# Mutations in a nanobody designed against KN motif and ankyrin repeat domain-containing protein 2-like

The target was KN motif and ankyrin repeat domain-containing protein 2-like, from *Leptonychotes weddellii*.

Target sequence: MSARLLDYVVNIADSNGNTALHYSVSHANFPVVRQLLDSGVCQVDKQNRAGYSPIMLTALATLKTQDDIETILQLFRLGNVNAKASQVRAVRAADPGSPSH

Starting nanobody, numbered sequentially: QVQLVESGGGLVQAGGSLRLSCAASGSTVSFDLLGWYRQAPGKQREVVATSLPQGIILYADSVKGRFTISRDNDKNTVDLQMNNLKPEDTADYYCRAVLLLPNRGKDDYWGQGTQVTVSS

The two are predicted to dock like this:
């Protein structure tokens, strides 16, 4: 499967803005969450129409196995990286004297 | 050098309460995970409760509603309030701290454990 087709299939959202990752996290289906994250193309910080990302939806989960924690840590690692990257871009964009040298 | 020291374990009657505490020292940064695990004799270690970034807290189904985890980032401590204890809660309780690193790595720290015994 091409990387672009994989990205499309994995991240397709319904009319409520929910991806498969939103649903799998909110239902605590961590085996499916792991499979989605292993694709390498998940948008883990994408908010649905109600403003919830998959990371925020972990607050609804109940832990069933210790593997659930490792899967959740992988989710936070990807979100943590994305949040740090956004902060760096926001700082650069907000810098009024952006280096022009 | 990170060190985790648990305290508060002991013997308690069924229906009783205990409060476990874990102090983390030697870290200049906040951990991504601070949590509690337990291991009963002859069983695998299992997660009990965990505190994650953004104020997210997760519990094992078997303790939800009875146990409350709380975290103090200023003191680098994590506590577990255990109410309505049952004999099945008897185990060694371990504190865990995780610092996520770039490149899929992590620093993973465990305490020595504290014994909780719930008598019927």
């Amino acid at each position: 499967m091409s990387a672009r087709l994989l990205d499309y299939v994995v991240n397709i959202a319904d009319s409520n803005g929910n991806t498969a990752l939103h649903y799998s996290v909110s239902h605590a289906n961590f085996p499916v969450v792991r499979q989605l994250l292993d694709s390498g193309v998940c948008q883990v910080d994408k908010q649905n129409r109600a403003g919830y990302s998959p990371i925020m939806l972990t607050a609804l989960a109940t832990l069933k196995t210790q593997d659930d924690i490792e899967t959740i840590l992988q989710l936070f690692r990807l979100g943590n990286v994305n949040a740090k990257a956004s902060q760096v871009r926001a700082v650069r964009a907000a810098d009024p004297g952006s280096p022009s040298h | 050098q990170v060190q985790l020291v648990e305290s508060g374990g002991g013997l308690v009657q069924a229906g009783g309460s205990l409060r476990l505490s874990c102090a983390a020292s030697g870290s200049t940064v906040s951990f991504d995970l601070l949590g509690w695990y337990r291991q009963a004799p002859g069983k695998q270690r299992e997660v009990v409760a965990t505190s994650l970034p953004q104020g997210i807290i997760l519990y094992a189904d078997s303790v939800k509603g009875r146990f409350t985890i709380s975290r103090d980032n200023d003191k680098n401590t994590v506590d577990l309030q255990m109410n309505n204890l049952k004999p099945e809660d008897t185990a060694d309780y371990y504190c865990r701290a995780v610092l996520l690193l770039p490149n899929r790595g992590k620093d993973d720290y465990w305490g020595q454990g504290t014994q909780v015994t719930v008598s019927s």

Nothing was measured; all structures and effects on binding were computed.

## Isoleucine in place of Leu58, histidine in place of Arg96, isoleucine in place of Leu101

Binder Leu58 (CDR2) rested against target Ala61 and Leu63. In CDR3, Arg96 formed a salt bridge with target Glu70, and Leu101 made a backbone hydrogen bond to target Arg77. The variant was predicted to bind more loosely than the starting design. Ile58 met target Thr58 and Leu63, but His96 and Ile101 kept no stable contact. Histidine is short and mostly uncharged, so the lost salt bridge was a plausible, though unisolated, cause.

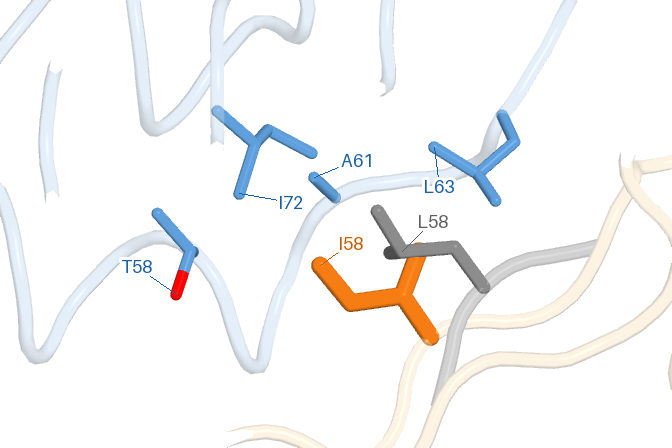
Isoleucine (orange) in place of binder Leu58 (gray), with target Thr58, Ala61, Leu63 and Ile72 (blue). In every panel, a dashed line is a polar contact in that particular model; the description keeps to bonds found in a majority of the models.

## Asparagine in place of Leu100

Leu100 in the binder's CDR3 lay against target Phe76 and Arg77. The mutation was computed to be neutral for binding. Asn100 hydrogen-bonded to target Arg77 and the backbone of target Leu73, perhaps compensating for the lost hydrophobic contact.

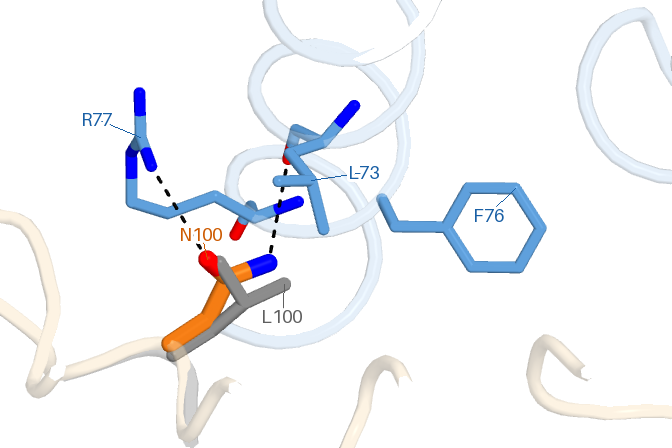
Asparagine in place of binder Leu100, with target Leu73, Phe76 and Arg77.

## Glutamine in place of Arg104

Binder Arg104 (CDR3) made a backbone hydrogen bond to target Arg77. With glutamine there, predicted binding was maintained. Gln104 kept the bond and also leaned on that arginine, suggesting that the positive charge was dispensable.

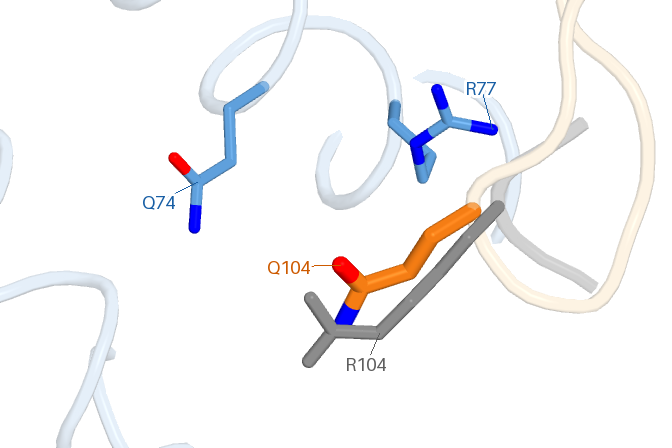
Glutamine in place of binder Arg104, with target Gln74 and Arg77.

## Methionine in place of Thr50

Binder Thr50 (CDR2) contacted target Ile69. The methionine variant kept its predicted affinity. The longer side chain also reached target Leu63, so the site apparently had room for it without rewarding it.

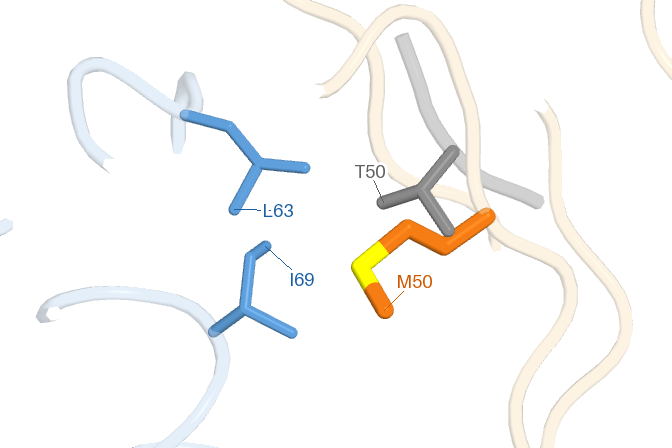
Methionine in place of binder Thr50, with target Leu63 and Ile69.

## Leucine in place of Pro53

Binder Pro53 (CDR2) sat against target Phe76. For predicted binding, leucine was detrimental. Leu53 met target Lys84 instead, binder Gln54 took up contact with the phenylalanine, and binder Ile56 lost target Ala59. Proline's ring restricts the backbone and may have helped to position this loop.

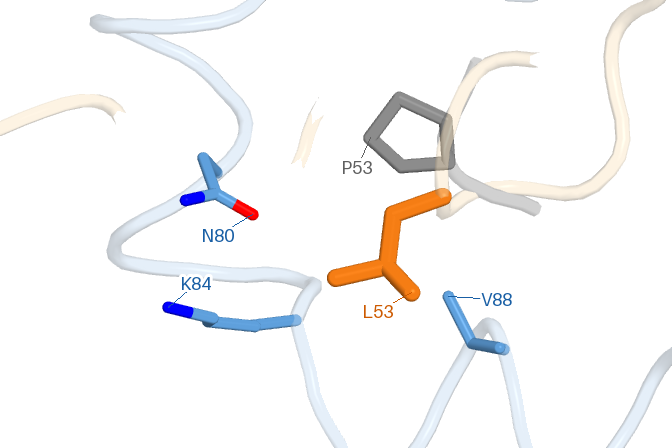
Leucine in place of binder Pro53, with target Asn80, Lys84 and Val88.

## Glutamine in place of Ile56

Binder Ile56 (CDR2) nestled among target Ile55, Thr58, Ala59 and Phe76. The variant was predicted to bind more loosely. Gln56 retained only target Ala59 and Phe76, and its polar amide probably suited this largely hydrophobic patch poorly.

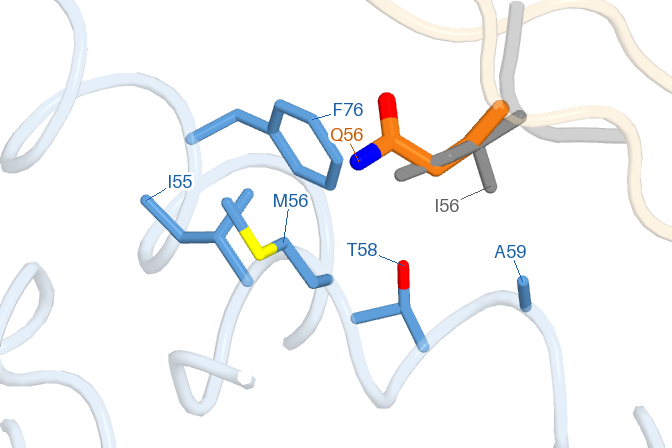
Glutamine in place of binder Ile56, with target Ile55, Met56, Thr58, Ala59 and Phe76.

## Valine in place of Pro53

This mutation put a branched side chain where the binder's proline met target Phe76. It was computed to destabilize binding. Val53 still touched the phenylalanine, so the contacts did not explain the loss; as with leucine, a less constrained loop was a possibility.

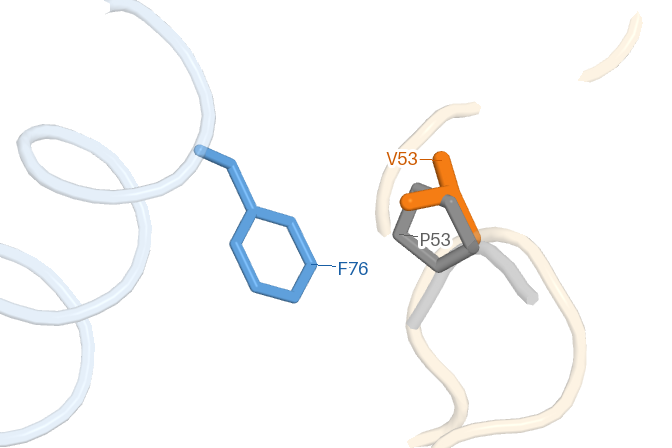
Valine in place of binder Pro53, with target Phe76.

## Serine in place of Arg104

Serine greatly shortened the binder residue whose backbone bonded to target Arg77. With this mutation, binding was expected to be maintained. Ser104 only grazed the arginine, which, together with the glutamine result, suggested that position 104 contributed little.

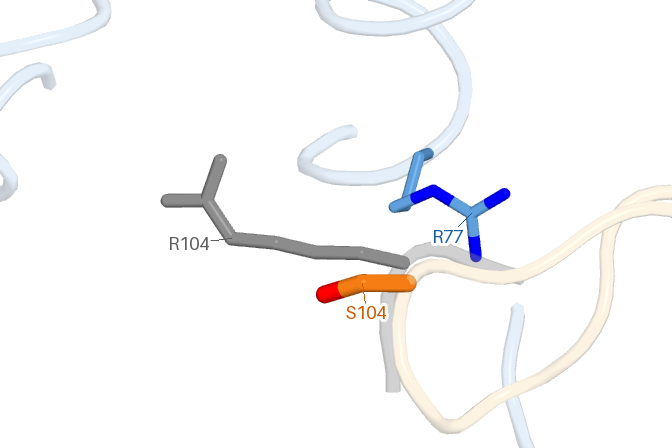
Serine in place of binder Arg104, with target Arg77.

## Asparagine in place of Asp32 and Leu58, methionine in place of Gly105

Binder Asp32 (CDR1) brushed target Asn80, Leu58 contacted target Ala61 and Leu63, and Gly105 (CDR3) made a backbone hydrogen bond to target Arg77. The variant roughly kept its predicted affinity. The binder shifted, and Asn58 hydrogen-bonded to the target backbone at Thr58, Ala59 and Ala61. Met105 kept the backbone bond, while Asn32 had no lasting partner. The new bonds may only have repaid the cost of removing water from polar groups. The starting sequence remained the best design so far.

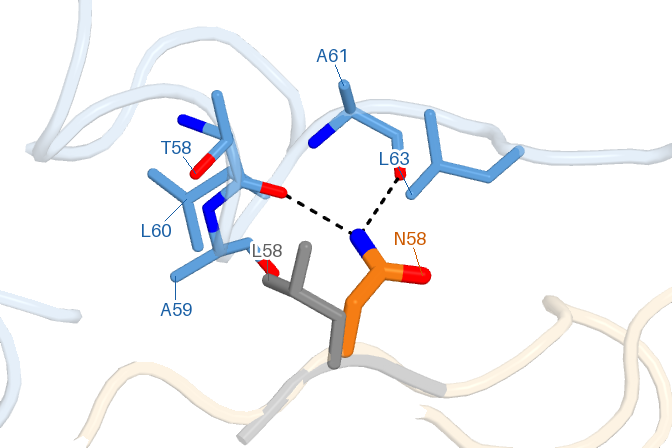
Asparagine in place of binder Leu58, with target Thr58, Ala59, Leu60, Ala61 and Leu63.

## Valine in place of Pro53, phenylalanine in place of Leu58, glutamine in place of Leu101

Binder Pro53 touched target Phe76, Leu58 touched target Ala61 and Leu63, and Leu101 bonded through its backbone to target Arg77. In the prediction the combination was beneficial, and all three mutations were carried forward.

The binder settled into a different position, with Phe58 spread across the target's Leu63, Lys64 and Thr65 loop and helical Ile69. Val53 stayed on target Phe76, and Gln101 scarcely reached target Arg77. Binder Tyr37, in the framework, gained a hydrogen bond to target Gln66, while binder Ile56 exchanged target Ile55 and Ala59 for Leu63. The broad aromatic contact may have helped, but no mutation could be credited individually, and valine alone had been unfavorable.

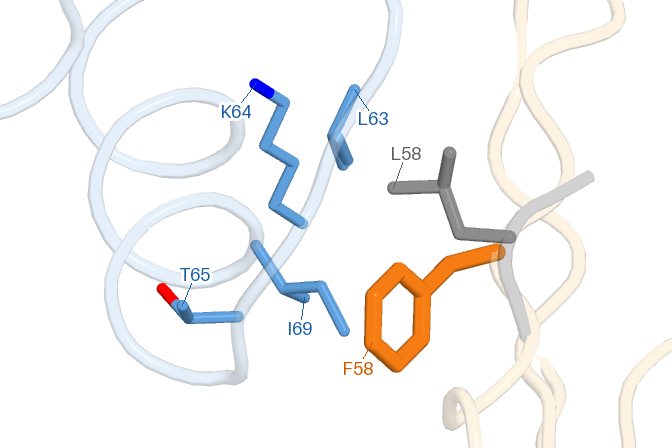
Phenylalanine in place of binder Leu58, with target Leu63, Lys64, Thr65 and Ile69.

## Histidine in place of Arg96, tryptophan in place of Leu100, aspartate in place of Pro102

In the best design so far, binder Arg96 paired with target Glu70, Leu100 lay on target Leu73, Phe76 and Arg77, and Pro102 (CDR3) touched target Val81. The variant was predicted to bind far more loosely. Its placement was too uncertain to assign contacts. Loss of the salt bridge, tryptophan's bulk or a charge beside the target's valine could each have contributed.

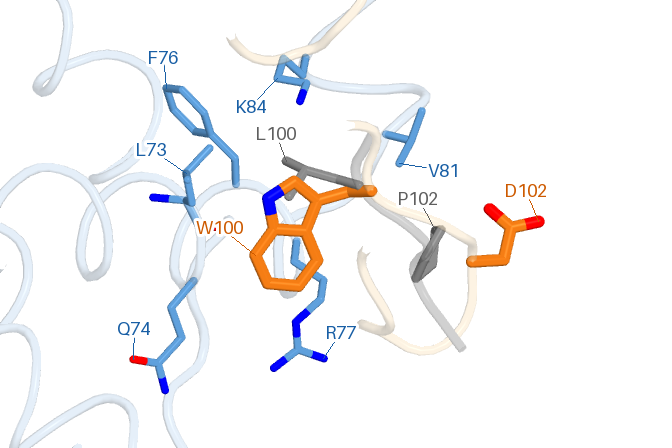
Tryptophan in place of binder Leu100 and aspartate in place of Pro102, overlaid on the earlier complex with target Leu73, Phe76, Arg77 and Val81.

## Asparagine in place of Leu100, alongside Val53, Phe58 and Gln101

Binder Leu100 now covered target Leu73, Phe76 and Arg77. The mutation was computed to stabilize binding and was retained. Asn100 itself only skimmed target Val81, but binder Asp107 gained a salt bridge with target Arg77. Binder Asp32 reached target Phe76 as binder Ile56 left it, and binder Gln54 bonded to the backbone of target Ile55. The benefit was probably indirect and dependent on the shifted interface, since the same mutation had earlier been neutral.

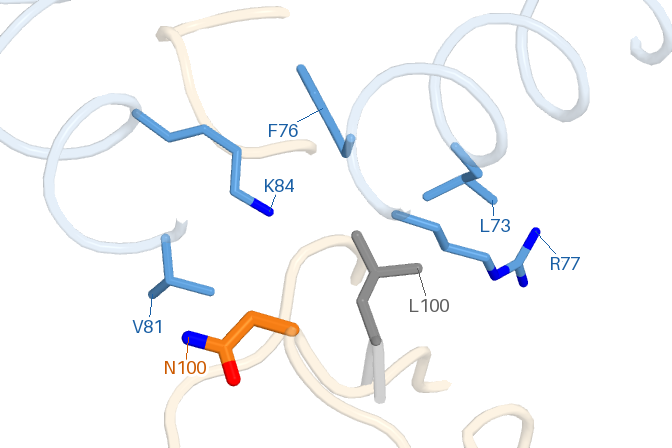
Asparagine in place of binder Leu100, with target Leu73, Phe76, Arg77, Val81 and Lys84.

## Phenylalanine in place of Asn100

Binder Asn100 made only marginal contact with target Val81. With phenylalanine there, predicted binding was greatly reduced. Phe100 pressed against target Leu73, Phe76, Arg77 and Asn80, but the binder moved and its Tyr37 lost target Gln66. The ring seemingly won local contacts at the expense of the overall fit.

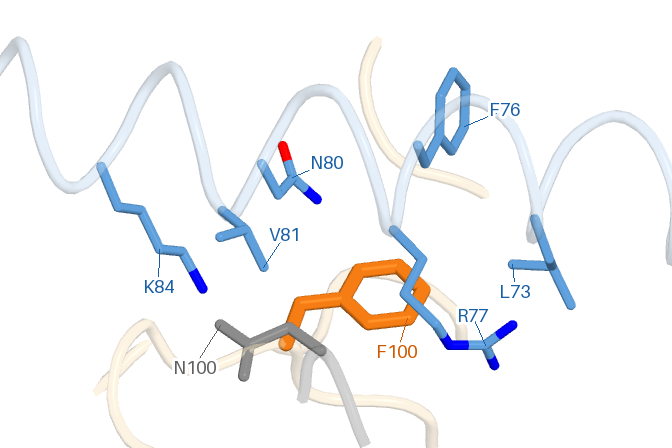
Phenylalanine in place of binder Asn100, with target Leu73, Phe76, Arg77, Asn80 and Val81.

## Serine in place of Asp32

Binder Asp32 lay against target Phe76. The serine variant gained predicted affinity and became the best design so far. Ser32 touched target Leu73 and Phe76 only lightly. Binder Leu52 gained contact with the phenylalanine, and binder Gln54 moved its hydrogen bond from the backbone of target Ile55 to that of Val81. Removing a carboxylate from a hydrophobic surface probably helped in this arrangement.

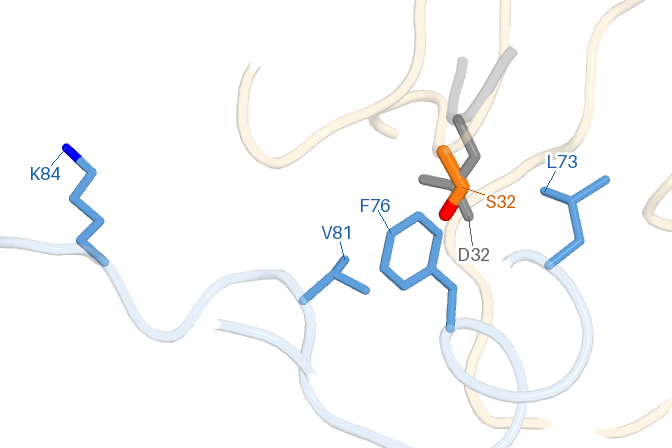
Serine in place of binder Asp32, with target Leu73, Phe76, Val81 and Lys84.

## Glutamate in place of Gln54

Binder Gln54 (CDR2) contacted target Ile55 and Phe76 and hydrogen-bonded to the backbone of target Val81. For predicted binding, glutamate was detrimental, and it was not kept. Glu54 gave up those contacts for a salt bridge with target Arg89. Unlike an amide, a carboxylate cannot donate a hydrogen bond, and the new ion pair apparently failed to make up the loss.

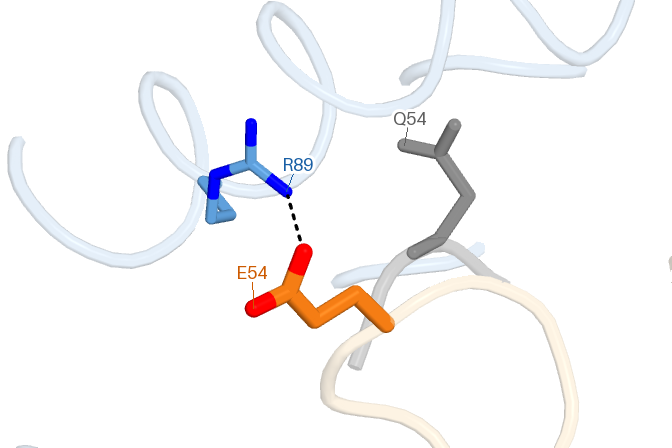
Glutamate in place of binder Gln54, with target Arg89.

## Methionine in place of Phe58

Binder Phe58 spanned target Leu63, Lys64, Thr65 and Ile69. The variant was predicted to bind about as well as the best design so far, and phenylalanine was retained. Met58 kept the loop contacts while binder Val47 picked up target Ile69, although binder Asp108 lost its salt bridge with target Arg77. A large hydrophobic side chain seemed sufficient here without being aromatic.

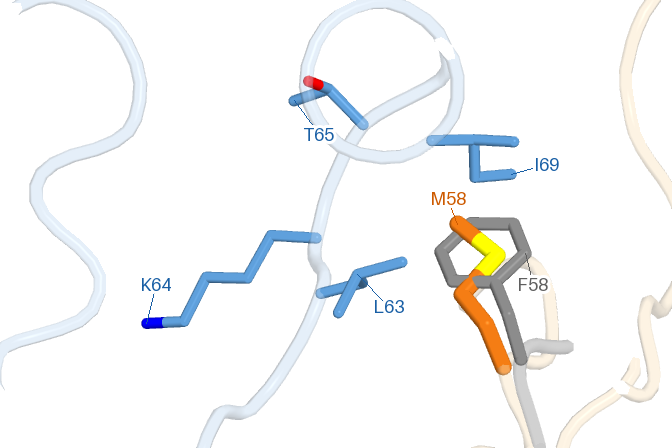
Methionine in place of binder Phe58, with target Leu63, Lys64, Thr65 and Ile69.

## The resulting design and the target's preferences

The best design overall carried Ser32, Val53, Phe58, Asn100 and Gln101. It was predicted to bind far better than the starting nanobody, with a confidently modelled interface.

Final sequence: QVQLVESGGGLVQAGGSLRLSCAASGSTVSFSLLGWYRQAPGKQREVVATSLVQGIIFYADSVKGRFTISRDNDKNTVDLQMNNLKPEDTADYYCRAVLNQPNRGKDDYWGQGTQVTVSS

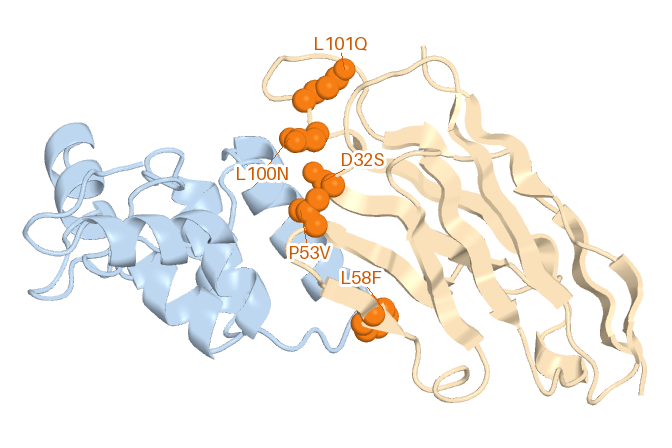
The final complex, with the target pale blue, the binder pale orange and the mutated side chains as orange spheres.

The predictions favored hydrophobic cover over two parts of the target. Binder Leu33 and Val98 lay on target Leu73, with binder Leu52 and Val53 on nearby target Phe76. Around target Leu63, they favored isoleucine over glutamine at binder position 56 and accepted phenylalanine or methionine at 58.

Polar partners completed the modelled interface. Binder Tyr37 bonded to target Gln66, Gln54 to the backbone of target Val81, and Asn100 to target Asn82. Binder Arg96 paired with target Glu70, while binder Asp107 and Asp108 paired with target Arg77. Both variants lacking Arg96 fared worse, though each carried other mutations.

In the shifted interface, the predictions favored small or neutral polar residues at binder positions 32, 54 and 100, and disfavored acids at 32 and 54 and an aromatic ring at 100. They also argued against replacing binder Pro53 on its own with leucine or valine, and against treating added contacts as an improvement when they disturbed the rest of the fit.